# Reading a Helical Interface: Substitutions in a Minibinder Against an RCK C-Terminal Domain

Target, RCK C-terminal domain-containing protein: MRVRVEQTPLPGIGVRHDLVTNSGRTVGVVSHRNGRRDLVLYDVDDPDACLASIPLTDDEAAALADVLGASLMLGQLAGLRQQAAGLLTEQIAIPAGSMFVGRRMGDARARTRTGASIVAVLRDREVIASPGPSFVFEANDVVVVVGTRQGLDGVTAILAGDIGD
Binder, starting design: MKKEEIQEEIIDLYPELFKAYKKYRYYQRRYFERGGDEEDLKELKRLRKIIDSIEEKIEKAYEELEKLQ

Modelled complex:
Amino acid sequence: MRVRVEQTPLPGIGVRHDLVTNSGRTVGVVSHRNGRRDLVLYDVDDPDACLASIPLTDDEAAALADVLGASLMLGQLAGLRQQAAGLLTEQIAIPAGSMFVGRRMGDARARTRTGASIVAVLRDREVIASPGPSFVFEANDVVVVVGTRQGLDGVTAILAGDIGD
Amino acid sequence: MKKEEIQEEIIDLYPELFKAYKKYRYYQRRYFERGGDEEDLKELKRLRKIIDSIEEKIEKAYEELEKLQ
Repeated sequence: MRVRVEQTPLPGIGVRHDLVTNSGRTVGVVSHRNGRRDLVLYDVDDPDACLASIPLTDDEAAALADVLGASLMLGQLAGLRQQAAGLLTEQIAIPAGSMFVGRRMGDARARTRTGASIVAVLRDREVIASPGPSFVFEANDVVVVVGTRQGLDGVTAILAGDIGD
Repeated sequence: MKKEEIQEEIIDLYPELFKAYKKYRYYQRRYFERGGDEEDLKELKRLRKIIDSIEEKIEKAYEELEKLQ
């Protein structure tokens, strides 16, 4: 059982969604009928007392949700348990001048050649989850890869051009 | 069973997990943009179940590897 989000209609205004964190703090989002959103923090000692209210534009709300969601996805890769299993996660930058700049991810054949999986690409402060084989690499991309040490070294070598093709 | 086979299962489950999260984020954004559309909510609930199932498979695979220690 995870965190429960409560929904409260606000007549004439919109709807409020609240959750209570493990530390006991209530955090909410008020979604107004006109599209505006307010991120709200409530007093631990008085959950009806608002401590802070931060208005968010549509773009700001989307960006915050993306950051939180990307952190959750990447968090699935962290931890001592992964290391104990002989698995690692690394961020591998595509080198300047790599032959893969402008090439499709599928052309690298990383999973087949190394046993490692590319699970995301970091580009321009954005997390591109689960890129498909037709995803085209760009300069300064950073790939997020899960695999054994040997598999990750293989991906590094492929993207650096050390193993040709 | 074999350590390498369990490792490969985990390695293959992560792309599926990230794919499901990607879809979840898309419908989550659309849900808010549309003011709480019921079809988006239905899809979010469906995707949550898929994500939970994949996460459970990964957890069980890690537990299996711990038993092989």

## The site

RCK domains are best known as regulatory parts of potassium channels and transporters. The binder is a 69-residue minibinder, and its helix 1 supplies most of the contacts. On that helix, Phe18 sits among the target's Met73, Leu77, Val119, Ala120 and Ala129, while Ile11 lies against Leu87, Arg111, Ala116, Ser117 and Gly147. Asp12 pairs with the target's Arg111, and Arg25 and Arg29 with its Asp66. Helix 2 adds contacts near the target's Arg81 and Ala85.

The structures are models, and every change in binding described here is a computed expectation that no experiment has checked.

Each variant is compared with the running best, which at first is the starting design.

## Glu59 to Asp

Glu59, on the binder's helix 2, forms a salt bridge with the target's Arg81. The substitution keeps the negative charge but shortens the side chain.

Predicted affinity is essentially unchanged, so the starting design remains the running best. Asp59 now only grazes Arg81. The likely reading is that this salt bridge contributes little to predicted binding.

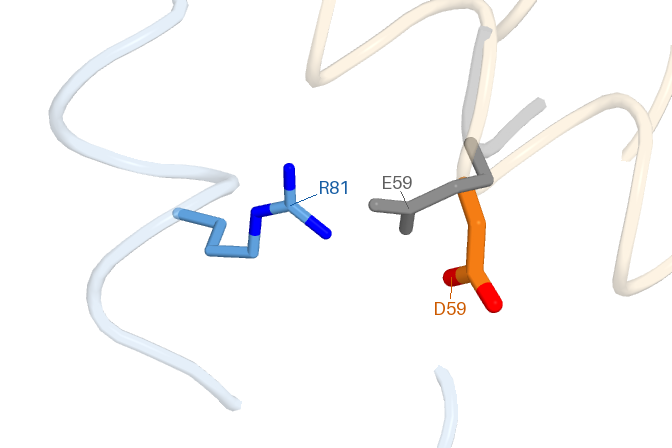
Glu59 to Asp, with the old side chain in gray, the new one in orange and the target's Arg81 in blue. Only one of the repeated predictions is pictured each time, with dashes for its possible hydrogen bonds; the text goes by what most predictions agree on, which may be fewer bonds.

## Arg25 to Phe, with Tyr62 to Arg

On helix 1, Arg25 bridges to the target's Asp66 and lies along Gly69 and Met73. On helix 2, Tyr62 rests against the target's Arg81, Gln82 and Ala85.

This variant is predicted to strengthen binding, and both substitutions are carried forward. Phe25 gives up the salt bridge but keeps Gly69 and Met73 and adds Leu72. Arg62 moves to Gln83, and the salt bridges from the binder's Glu59 and Glu66 to Arg81 disappear. An aromatic ring probably suits the apolar side chains of Leu72 and Met73, though the pair cannot be split into separate shares.

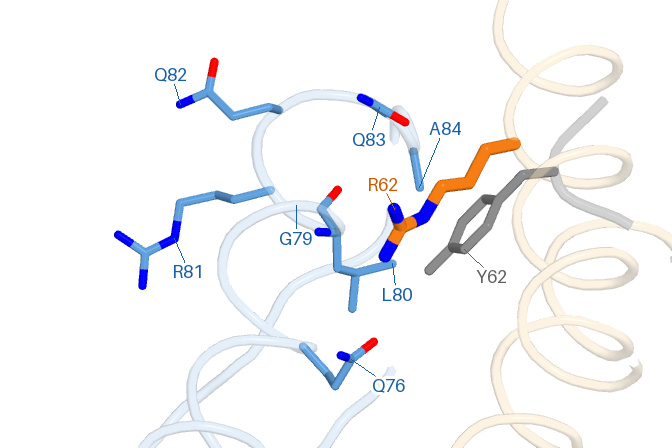
Tyr62 to Arg, old side chain gray and new one orange, near the target's Gln76, Gly79, Leu80, Arg81, Gln82, Gln83 and Ala84 in blue.

## Gln7 to Asn, with Asp12 to His

Both residues are on helix 1. The side chain of Gln7 hydrogen-bonds to the backbone of the target's Ala85 and touches Leu87; Asp12 holds its salt bridge with Arg111.

The variant scores below the running best, which stays as it was. Asn7 keeps Leu87 but loses the hydrogen bond, and His12 has a hydrogen bond to Arg111 where the salt bridge was. Losing a full negative charge opposite an arginine is a plausible cause, but the Asn7 change may contribute too.

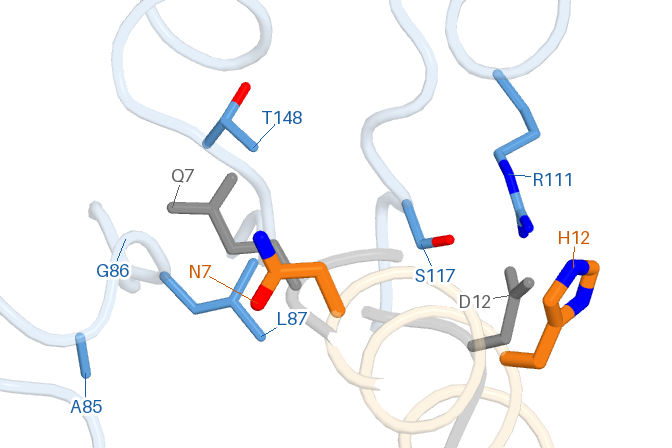
Gln7 to Asn and Asp12 to His, old side chains gray and new ones orange, with the target's Ala85, Gly86, Leu87, Arg111, Ser117 and Thr148 in blue.

## Phe18 to Gln, with Leu65 to Phe

Phe18 is buried against the target's Met73, Leu77, Val119 and Ala120. Leu65, on helix 2, meets Ala84.

Predicted affinity falls sharply, and neither substitution is kept. The model no longer places the binder with confidence, so no new contacts can be read. A polar glutamine is probably a poor fit for such apolar surroundings; what Phe65 does is unknown.

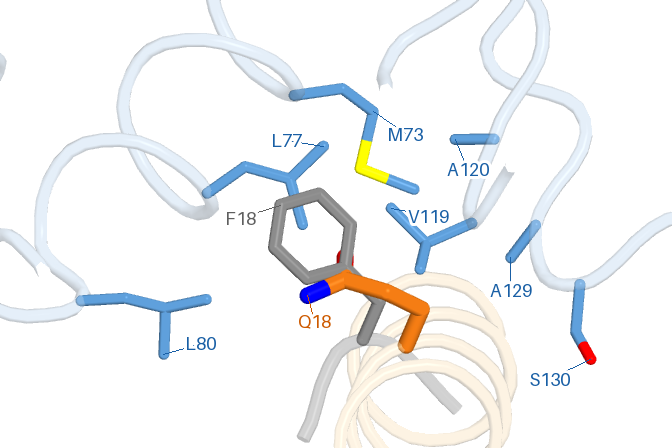
Phe18 to Gln, old side chain gray and new one orange, among the target's Met73, Leu77, Leu80, Val119, Ala120, Ala129 and Ser130 in blue.

## Glu55 to Gln

In the running best, Glu55 on helix 2 forms a salt bridge with the target's Arg2 and a hydrogen bond to Gln76. The substitution removes the charge and keeps nearly the same shape.

The predicted effect is positive, and Gln55 joins the running best. It keeps the hydrogen bond to Gln76 and loses the salt bridge, while Arg62 and Leu65 also lose contacts with Gln83 and Ala84. The gain belongs to this single substitution, but the contacts, which are fewer, do not explain it.

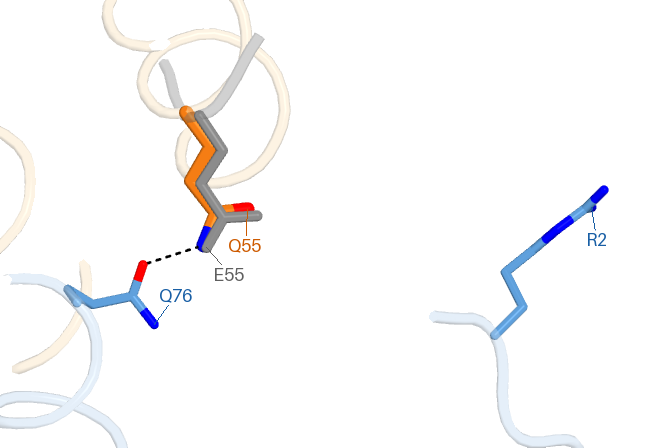
Glu55 to Gln, old side chain gray and new one orange, with the target's Arg2 and Gln76 in blue.

## Tyr21 to Arg, with Phe32 to Glu

Tyr21, on helix 1, lies against the target's Leu72, Met73 and Gln76 and hydrogen-bonds to Gln76. Phe32, farther along the helix, has only a glancing contact with Arg37.

This variant is far inferior by the score, and the running best is unchanged. Arg21 keeps Met73 and the hydrogen bond but loses Leu72, and Glu32 finds no lasting partner. Ile11 and Pro15 also lose contacts around Ala116 and Ser117. A charged side chain in place of an aromatic one beside Leu72 and Met73 may be part of the cause.

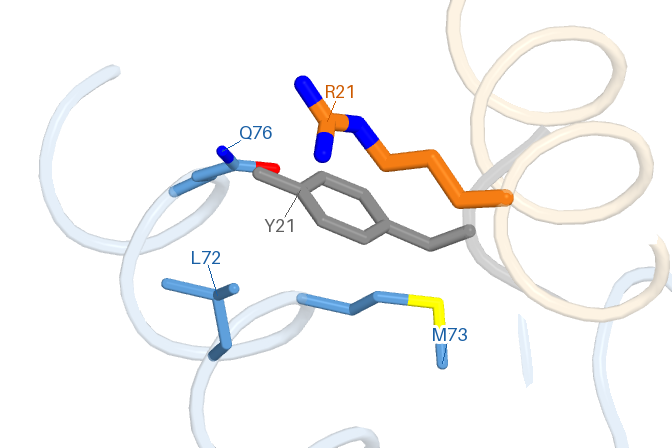
Tyr21 to Arg, old side chain gray and new one orange, with the target's Leu72, Met73 and Gln76 in blue.

## Glu8 to Tyr, with Ile11 to Ser

Glu8 lightly brushes the target's Arg111. One helical turn on, Ile11 is pressed against Leu87, Arg111, Ala116 and Gly147, and its backbone hydrogen-bonds to Ser117.

The variant is predicted to weaken binding severely, and it is set aside. Ser11 retains only the backbone hydrogen bond. Tyr8 settles on Gly115, Pro15 gains a backbone hydrogen bond to Ser130, and Tyr14 loses its hydrogen bond to the backbone of Gln76. Serine is probably too small and polar to replace isoleucine's apolar contacts, though Tyr8 may also matter.

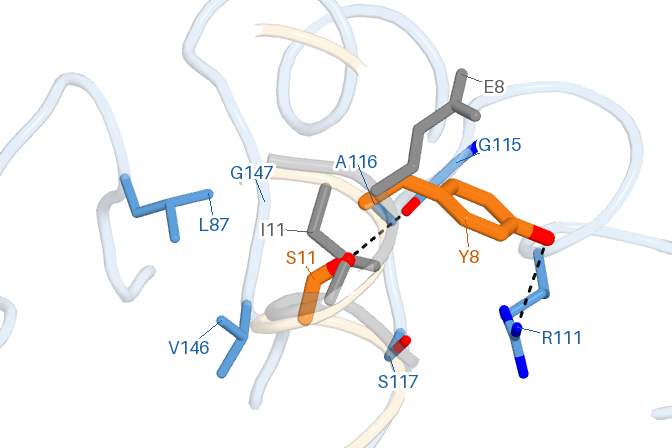
Glu8 to Tyr and Ile11 to Ser, old side chains gray and new ones orange, with the target's Leu87, Arg111, Gly115, Ala116, Ser117, Val146 and Gly147 in blue.

## Pro15 to Val, Tyr21 to Leu, Phe32 to Ile and Gln69 to Asn

Pro15 rests on the target's Ser117 and Val119. Tyr21 has the contacts described above, Phe32 still grazes Arg37, and Gln69, at the binder's end, lightly meets Ala84 and Ala85.

Predicted affinity falls, and the running best stands. Leu21 keeps only Met73, and Val15 and Ile32 make slight contacts. Asn69 sits more firmly on Ala85 and Lys22 reaches Ser130, but Ile11 and Tyr14 each lose contacts. Leucine cannot make tyrosine's hydrogen bond to Gln76, one possible factor among four changes.

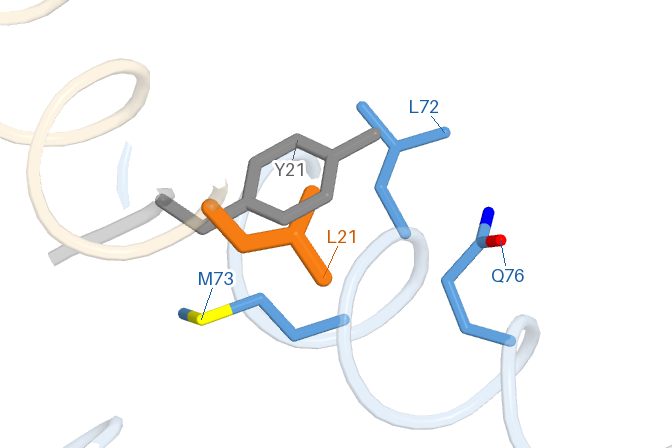
Tyr21 to Leu, old side chain gray and new one orange, with the target's Leu72, Met73 and Gln76 in blue.

## Phe18 to Val, with Lys19 to Ser

Phe18 again fills the space between Met73, Leu77, Val119 and Ala120. Its neighbor Lys19 just reaches the target's Ser130.

The variant scores far below the running best and is not adopted. The binder's placement is again too uncertain for contacts to be read. Valine is apolar but much smaller than phenylalanine, so it may leave this space underfilled.

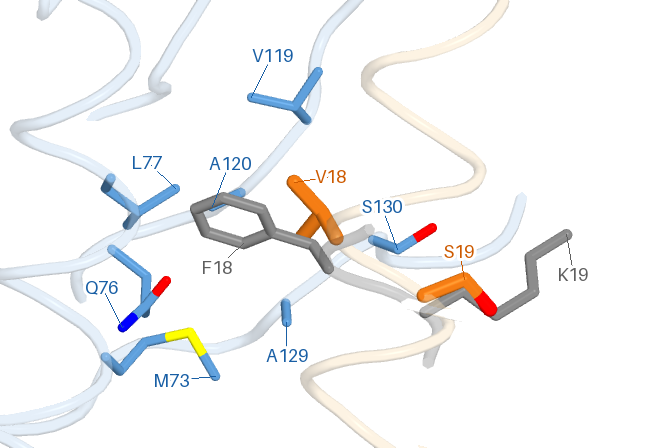
Phe18 to Val and Lys19 to Ser, old side chains gray and new ones orange, with the target's Met73, Gln76, Leu77, Val119, Ala120, Ala129 and Ser130 in blue.

## Pro15 to Gly, with Arg62 to Phe

Pro15 touches Ser117 and Val119. Arg62, on helix 2, lies on the target's Gly79, and its side chain hydrogen-bonds to that residue's backbone.

The variant is superior by the score, and both substitutions are carried forward. Gly15 makes only faint contact, while Phe62 reaches Leu80, Gln83 and Ala85. On helix 1, Gln28 now meets Ala65 and Phe32 meets Ala61, though Ile11 loses Ala116 and its backbone hydrogen bond. Phe62's apolar contacts with Leu80 and Ala85 are a likely contribution, but Gly15's share is unresolved.

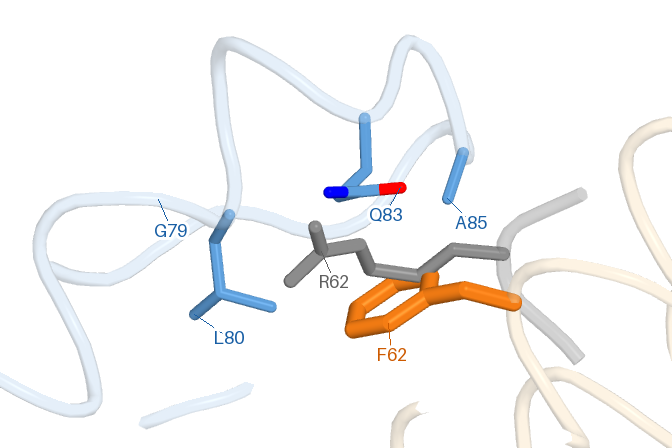
Arg62 to Phe, old side chain gray and new one orange, with the target's Gly79, Leu80, Gln83 and Ala85 in blue.

## Gln7 to Val, Phe18 to Trp, Lys22 to Ser and Phe25 to Val

All four are on helix 1. Gln7 bonds to the backbone of Ala85 and touches Leu87. Phe18 now also reaches Leu74. Lys22 lies by Ala129 and Ser130 and hydrogen-bonds to the backbone of Ser130, and Phe25 covers Gly69 and Met73.

Predicted binding is much weaker, and the running best is kept. No reliable placement emerges, so the new contacts are unknown. Tryptophan may be too large for the space Phe18 fills, but any of the four could be responsible.

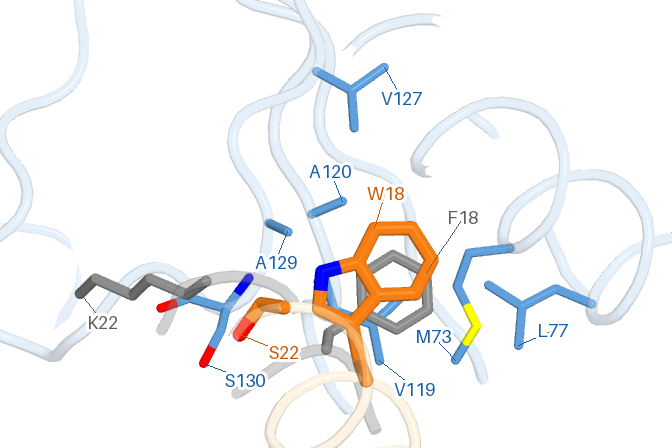
Phe18 to Trp and Lys22 to Ser, old side chains gray and new ones orange, with the target's Met73, Leu77, Val119, Ala120, Val127, Ala129 and Ser130 in blue.

## Phe18 to Asp, with Phe32 to Ile

Phe18 keeps its apolar neighbors, Met73, Leu74, Leu77, Val119 and Ala120. Phe32 now has a fuller set of contacts: Arg37, Ala61, Ala62 and Ala65.

The predicted effect is strongly negative, and neither substitution is retained. The binder cannot be positioned with confidence. A negative charge among apolar side chains is the likelier problem, but this variant does not isolate it from Ile32.

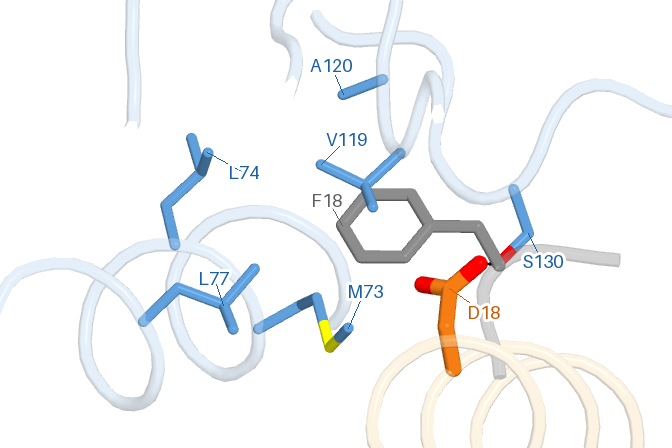
Phe18 to Asp, old side chain gray and new one orange, with the target's Met73, Leu74, Leu77, Val119, Ala120 and Ser130 in blue.

## Phe32 to Ile, Glu33 to Lys, Leu41 to Glu and Glu59 to Asp

Phe32 has the contacts just listed. Glu33 on helix 1, and Leu41 and Glu59 on helix 2, have no lasting contact with the target.

This variant is predicted to strengthen binding, and all four substitutions enter the running best. Ile32 keeps Ala61 and Ala62 and gains a backbone hydrogen bond to Arg37. Lys33 forms a salt bridge with the target's own Asp59. The binder's Glu41 and Asp59 still touch nothing, and Gln55 loses its hydrogen bond to Gln76. Lysine's positive charge opposite an aspartate is a reasonable explanation, not an isolated one.

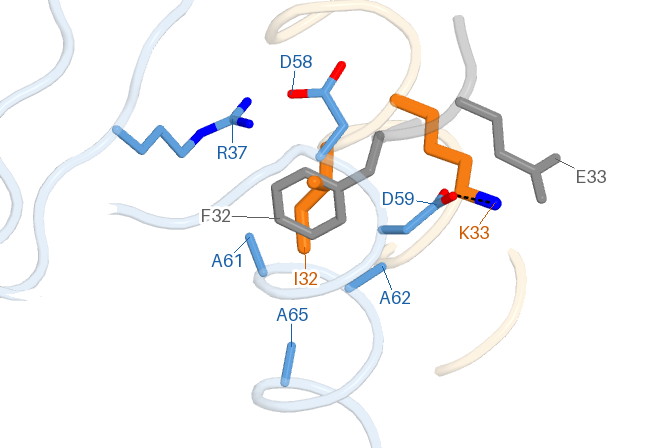
Phe32 to Ile and Glu33 to Lys, old side chains gray and new ones orange, with the target's Arg37, Asp58, Asp59, Ala61, Ala62 and Ala65 in blue.

## Asp12 to Lys, with Leu17 to Ala

Asp12 pairs with the target's Arg111, and Leu17, also on helix 1, lies over Gln76.

The variant falls far below the running best, which is unchanged. Lys12 scarcely meets Arg111, and Ala17 makes no lasting contact. Tyr21 gains contact with Gln76 as Tyr14 loses its hydrogen bond there. Placing lysine opposite arginine sets like charges together, a probable cost alongside the lost leucine.

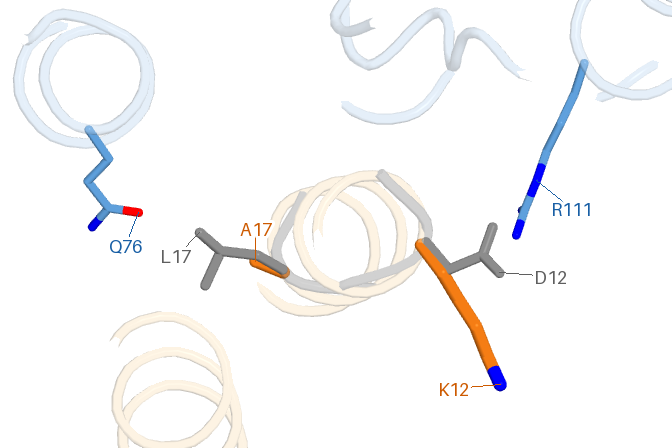
Asp12 to Lys and Leu17 to Ala, old side chains gray and new ones orange, with the target's Gln76 and Arg111 in blue.

## Phe18 to Leu, with Ile32 to Trp

Phe18 holds its five apolar neighbors. Ile32 sits on Ala61 and Ala62, with its backbone bonded to Arg37.

Predicted affinity drops steeply, and both substitutions are dropped. Leu18 keeps only Met73 and Val119. Trp32 gains Val29 and Arg37 but loses the backbone hydrogen bond, and Lys22 loses its contacts with Ser130. Leucine's smaller side chain probably fills the space around residue 18 less well.

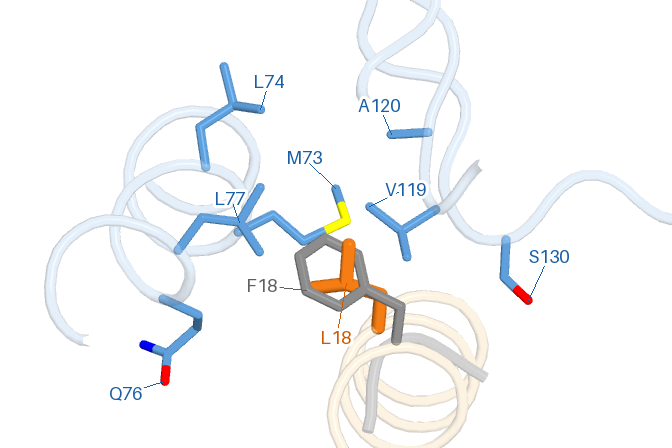
Phe18 to Leu, old side chain gray and new one orange, with the target's Met73, Leu74, Gln76, Leu77, Val119, Ala120 and Ser130 in blue.

## Gly15 to Ile, Lys22 to Gln, Phe25 to Gln and Phe62 to Tyr

Gly15 just meets Ser117, Val119 and Ser130. Lys22 holds Ala129 and Ser130, Phe25 covers Gly69, Ala70 and Met73, and Phe62 covers Leu80, Gln83 and Ala85.

The variant is far inferior by the score and is not carried forward. The binder's position is left unsettled. Polar Gln25 probably suits Met73 less well than phenylalanine, but four changes together leave the cause open.

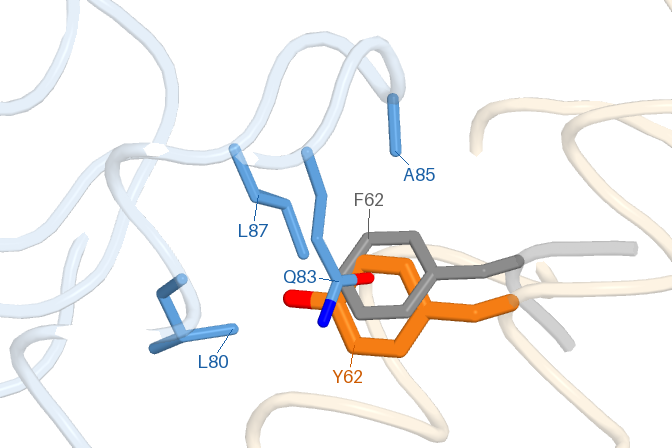
Phe62 to Tyr, old side chain gray and new one orange, with the target's Leu80, Gln83, Ala85 and Leu87 in blue.

## Leu17 to Ile

Leu17 lies over the target's Gln76. Isoleucine has the same atoms in a different branching pattern.

This variant is predicted to weaken binding, and Leu17 stays. Ile17 only skims Gln76, although Tyr21 gains a hydrogen bond to it. With nothing else changed, the loss belongs to this substitution, and the altered side-chain shape is the likely reason.

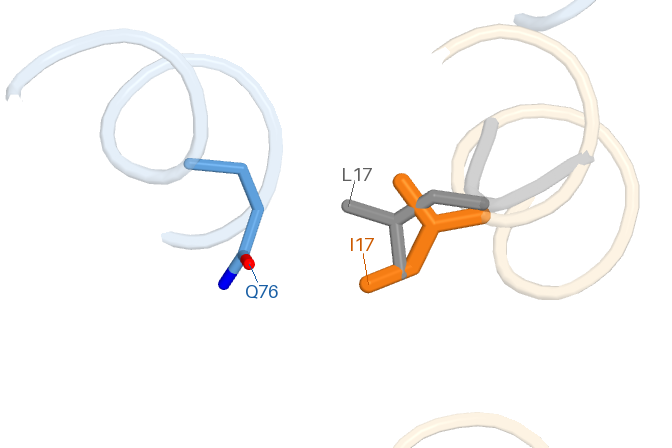
Leu17 to Ile, old side chain gray and new one orange, with the target's Gln76 in blue.

## Tyr14 to Trp, with Leu17 to Phe

Tyr14, on helix 1, touches Gln76, Leu77, Leu80 and Val146, and its side chain hydrogen-bonds to the backbone of Gln76. Leu17 is its neighbor over Gln76.

Predicted affinity falls by a large margin, and the running best holds. Trp14 keeps Gln76 and Leu77 but loses the rest, including the hydrogen bond. Phe17 adds Met73. The lost contacts at residue 14 may explain the result, though Phe17 could share the blame.

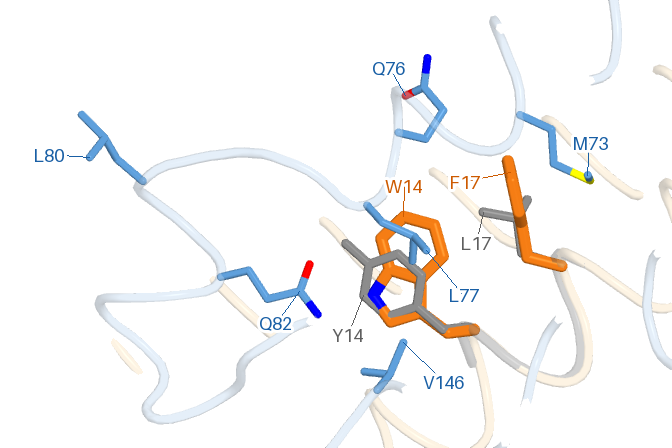
Tyr14 to Trp and Leu17 to Phe, old side chains gray and new ones orange, with the target's Met73, Gln76, Leu77, Leu80, Gln82 and Val146 in blue.

## Glu8 to Asp, with Phe18 to Leu

Glu8 now forms a salt bridge with Arg111, and Phe18 remains among its five apolar neighbors.

The variant is predicted to bind much more weakly and is not adopted. Asp8 keeps the salt bridge and adds a backbone hydrogen bond to Arg111, whereas Leu18 keeps only Val119. The smaller side chain at residue 18 is the more likely cause, though the pairing leaves some doubt.

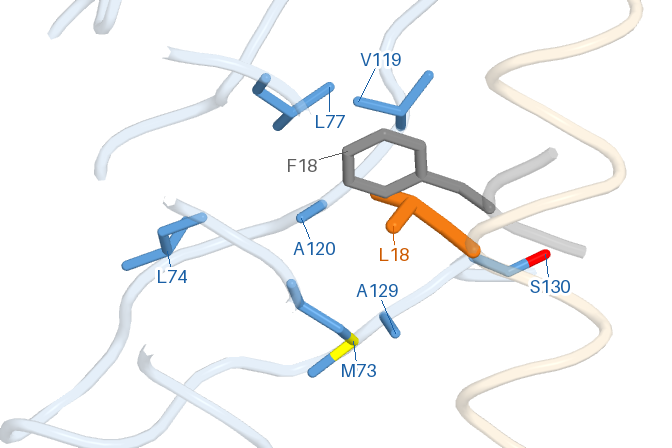
Phe18 to Leu, old side chain gray and new one orange, with the target's Met73, Leu74, Leu77, Val119, Ala120, Ala129 and Ser130 in blue.

## The overall best

The overall best is the variant that brought in Ile32, Lys33, Glu41 and Asp59, on top of Gly15, Phe25, Gln55 and Phe62. It is predicted to bind far better than the starting design.

Binder, final design: MKKEEIQEEIIDLYGELFKAYKKYFYYQRRYIKRGGDEEDEKELKRLRKIIDSIQEKIDKAFEELEKLQ

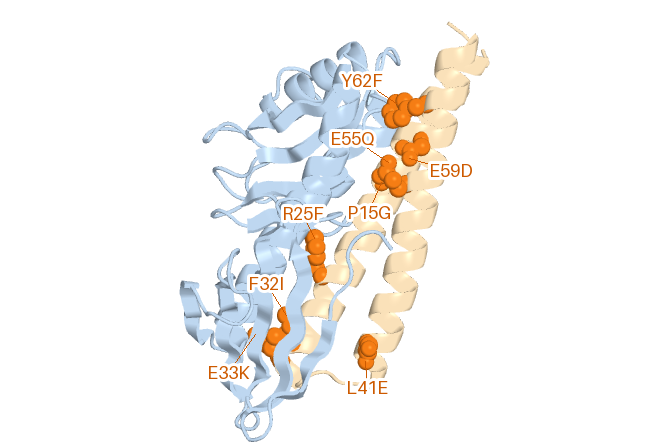
The whole final complex, with the target in pale blue, the binder in pale orange and the side chains that differ from the start as orange spheres.

## What this target wants from a binder

The predictions most consistently favor phenylalanine at residue 18, facing Met73, Leu74, Leu77, Val119 and Ala120. Polar, charged, smaller and larger replacements all score far lower, although each came with another change. Nearby, they favor leucine at 17, where isoleucine alone is worse, and tyrosine at 14 and 21, where every replacement tried belongs to a weaker variant. Isoleucine at 11 looks valuable for its apolar contacts, on the evidence of one paired variant.

Charge should match the target. An acidic residue at 12 suits Arg111, and Lys33 suits the target's Asp59. Yet salt bridges are not valuable everywhere: shortening Glu59 changes almost nothing, and neutral Gln55 scores better than glutamate.

Toward the edges, phenylalanine at 25 and 62 appears in improved variants, and valine or glutamine at 25 in much weaker ones. Glycine at 15 is tolerated in an improved variant. Isoleucine at 32 depends on its company, appearing in both weaker and stronger variants. The predictions advise against polar or charged groups in the apolar center, against assuming that a similar side chain will fit as well, and against crediting one substitution for what several did together.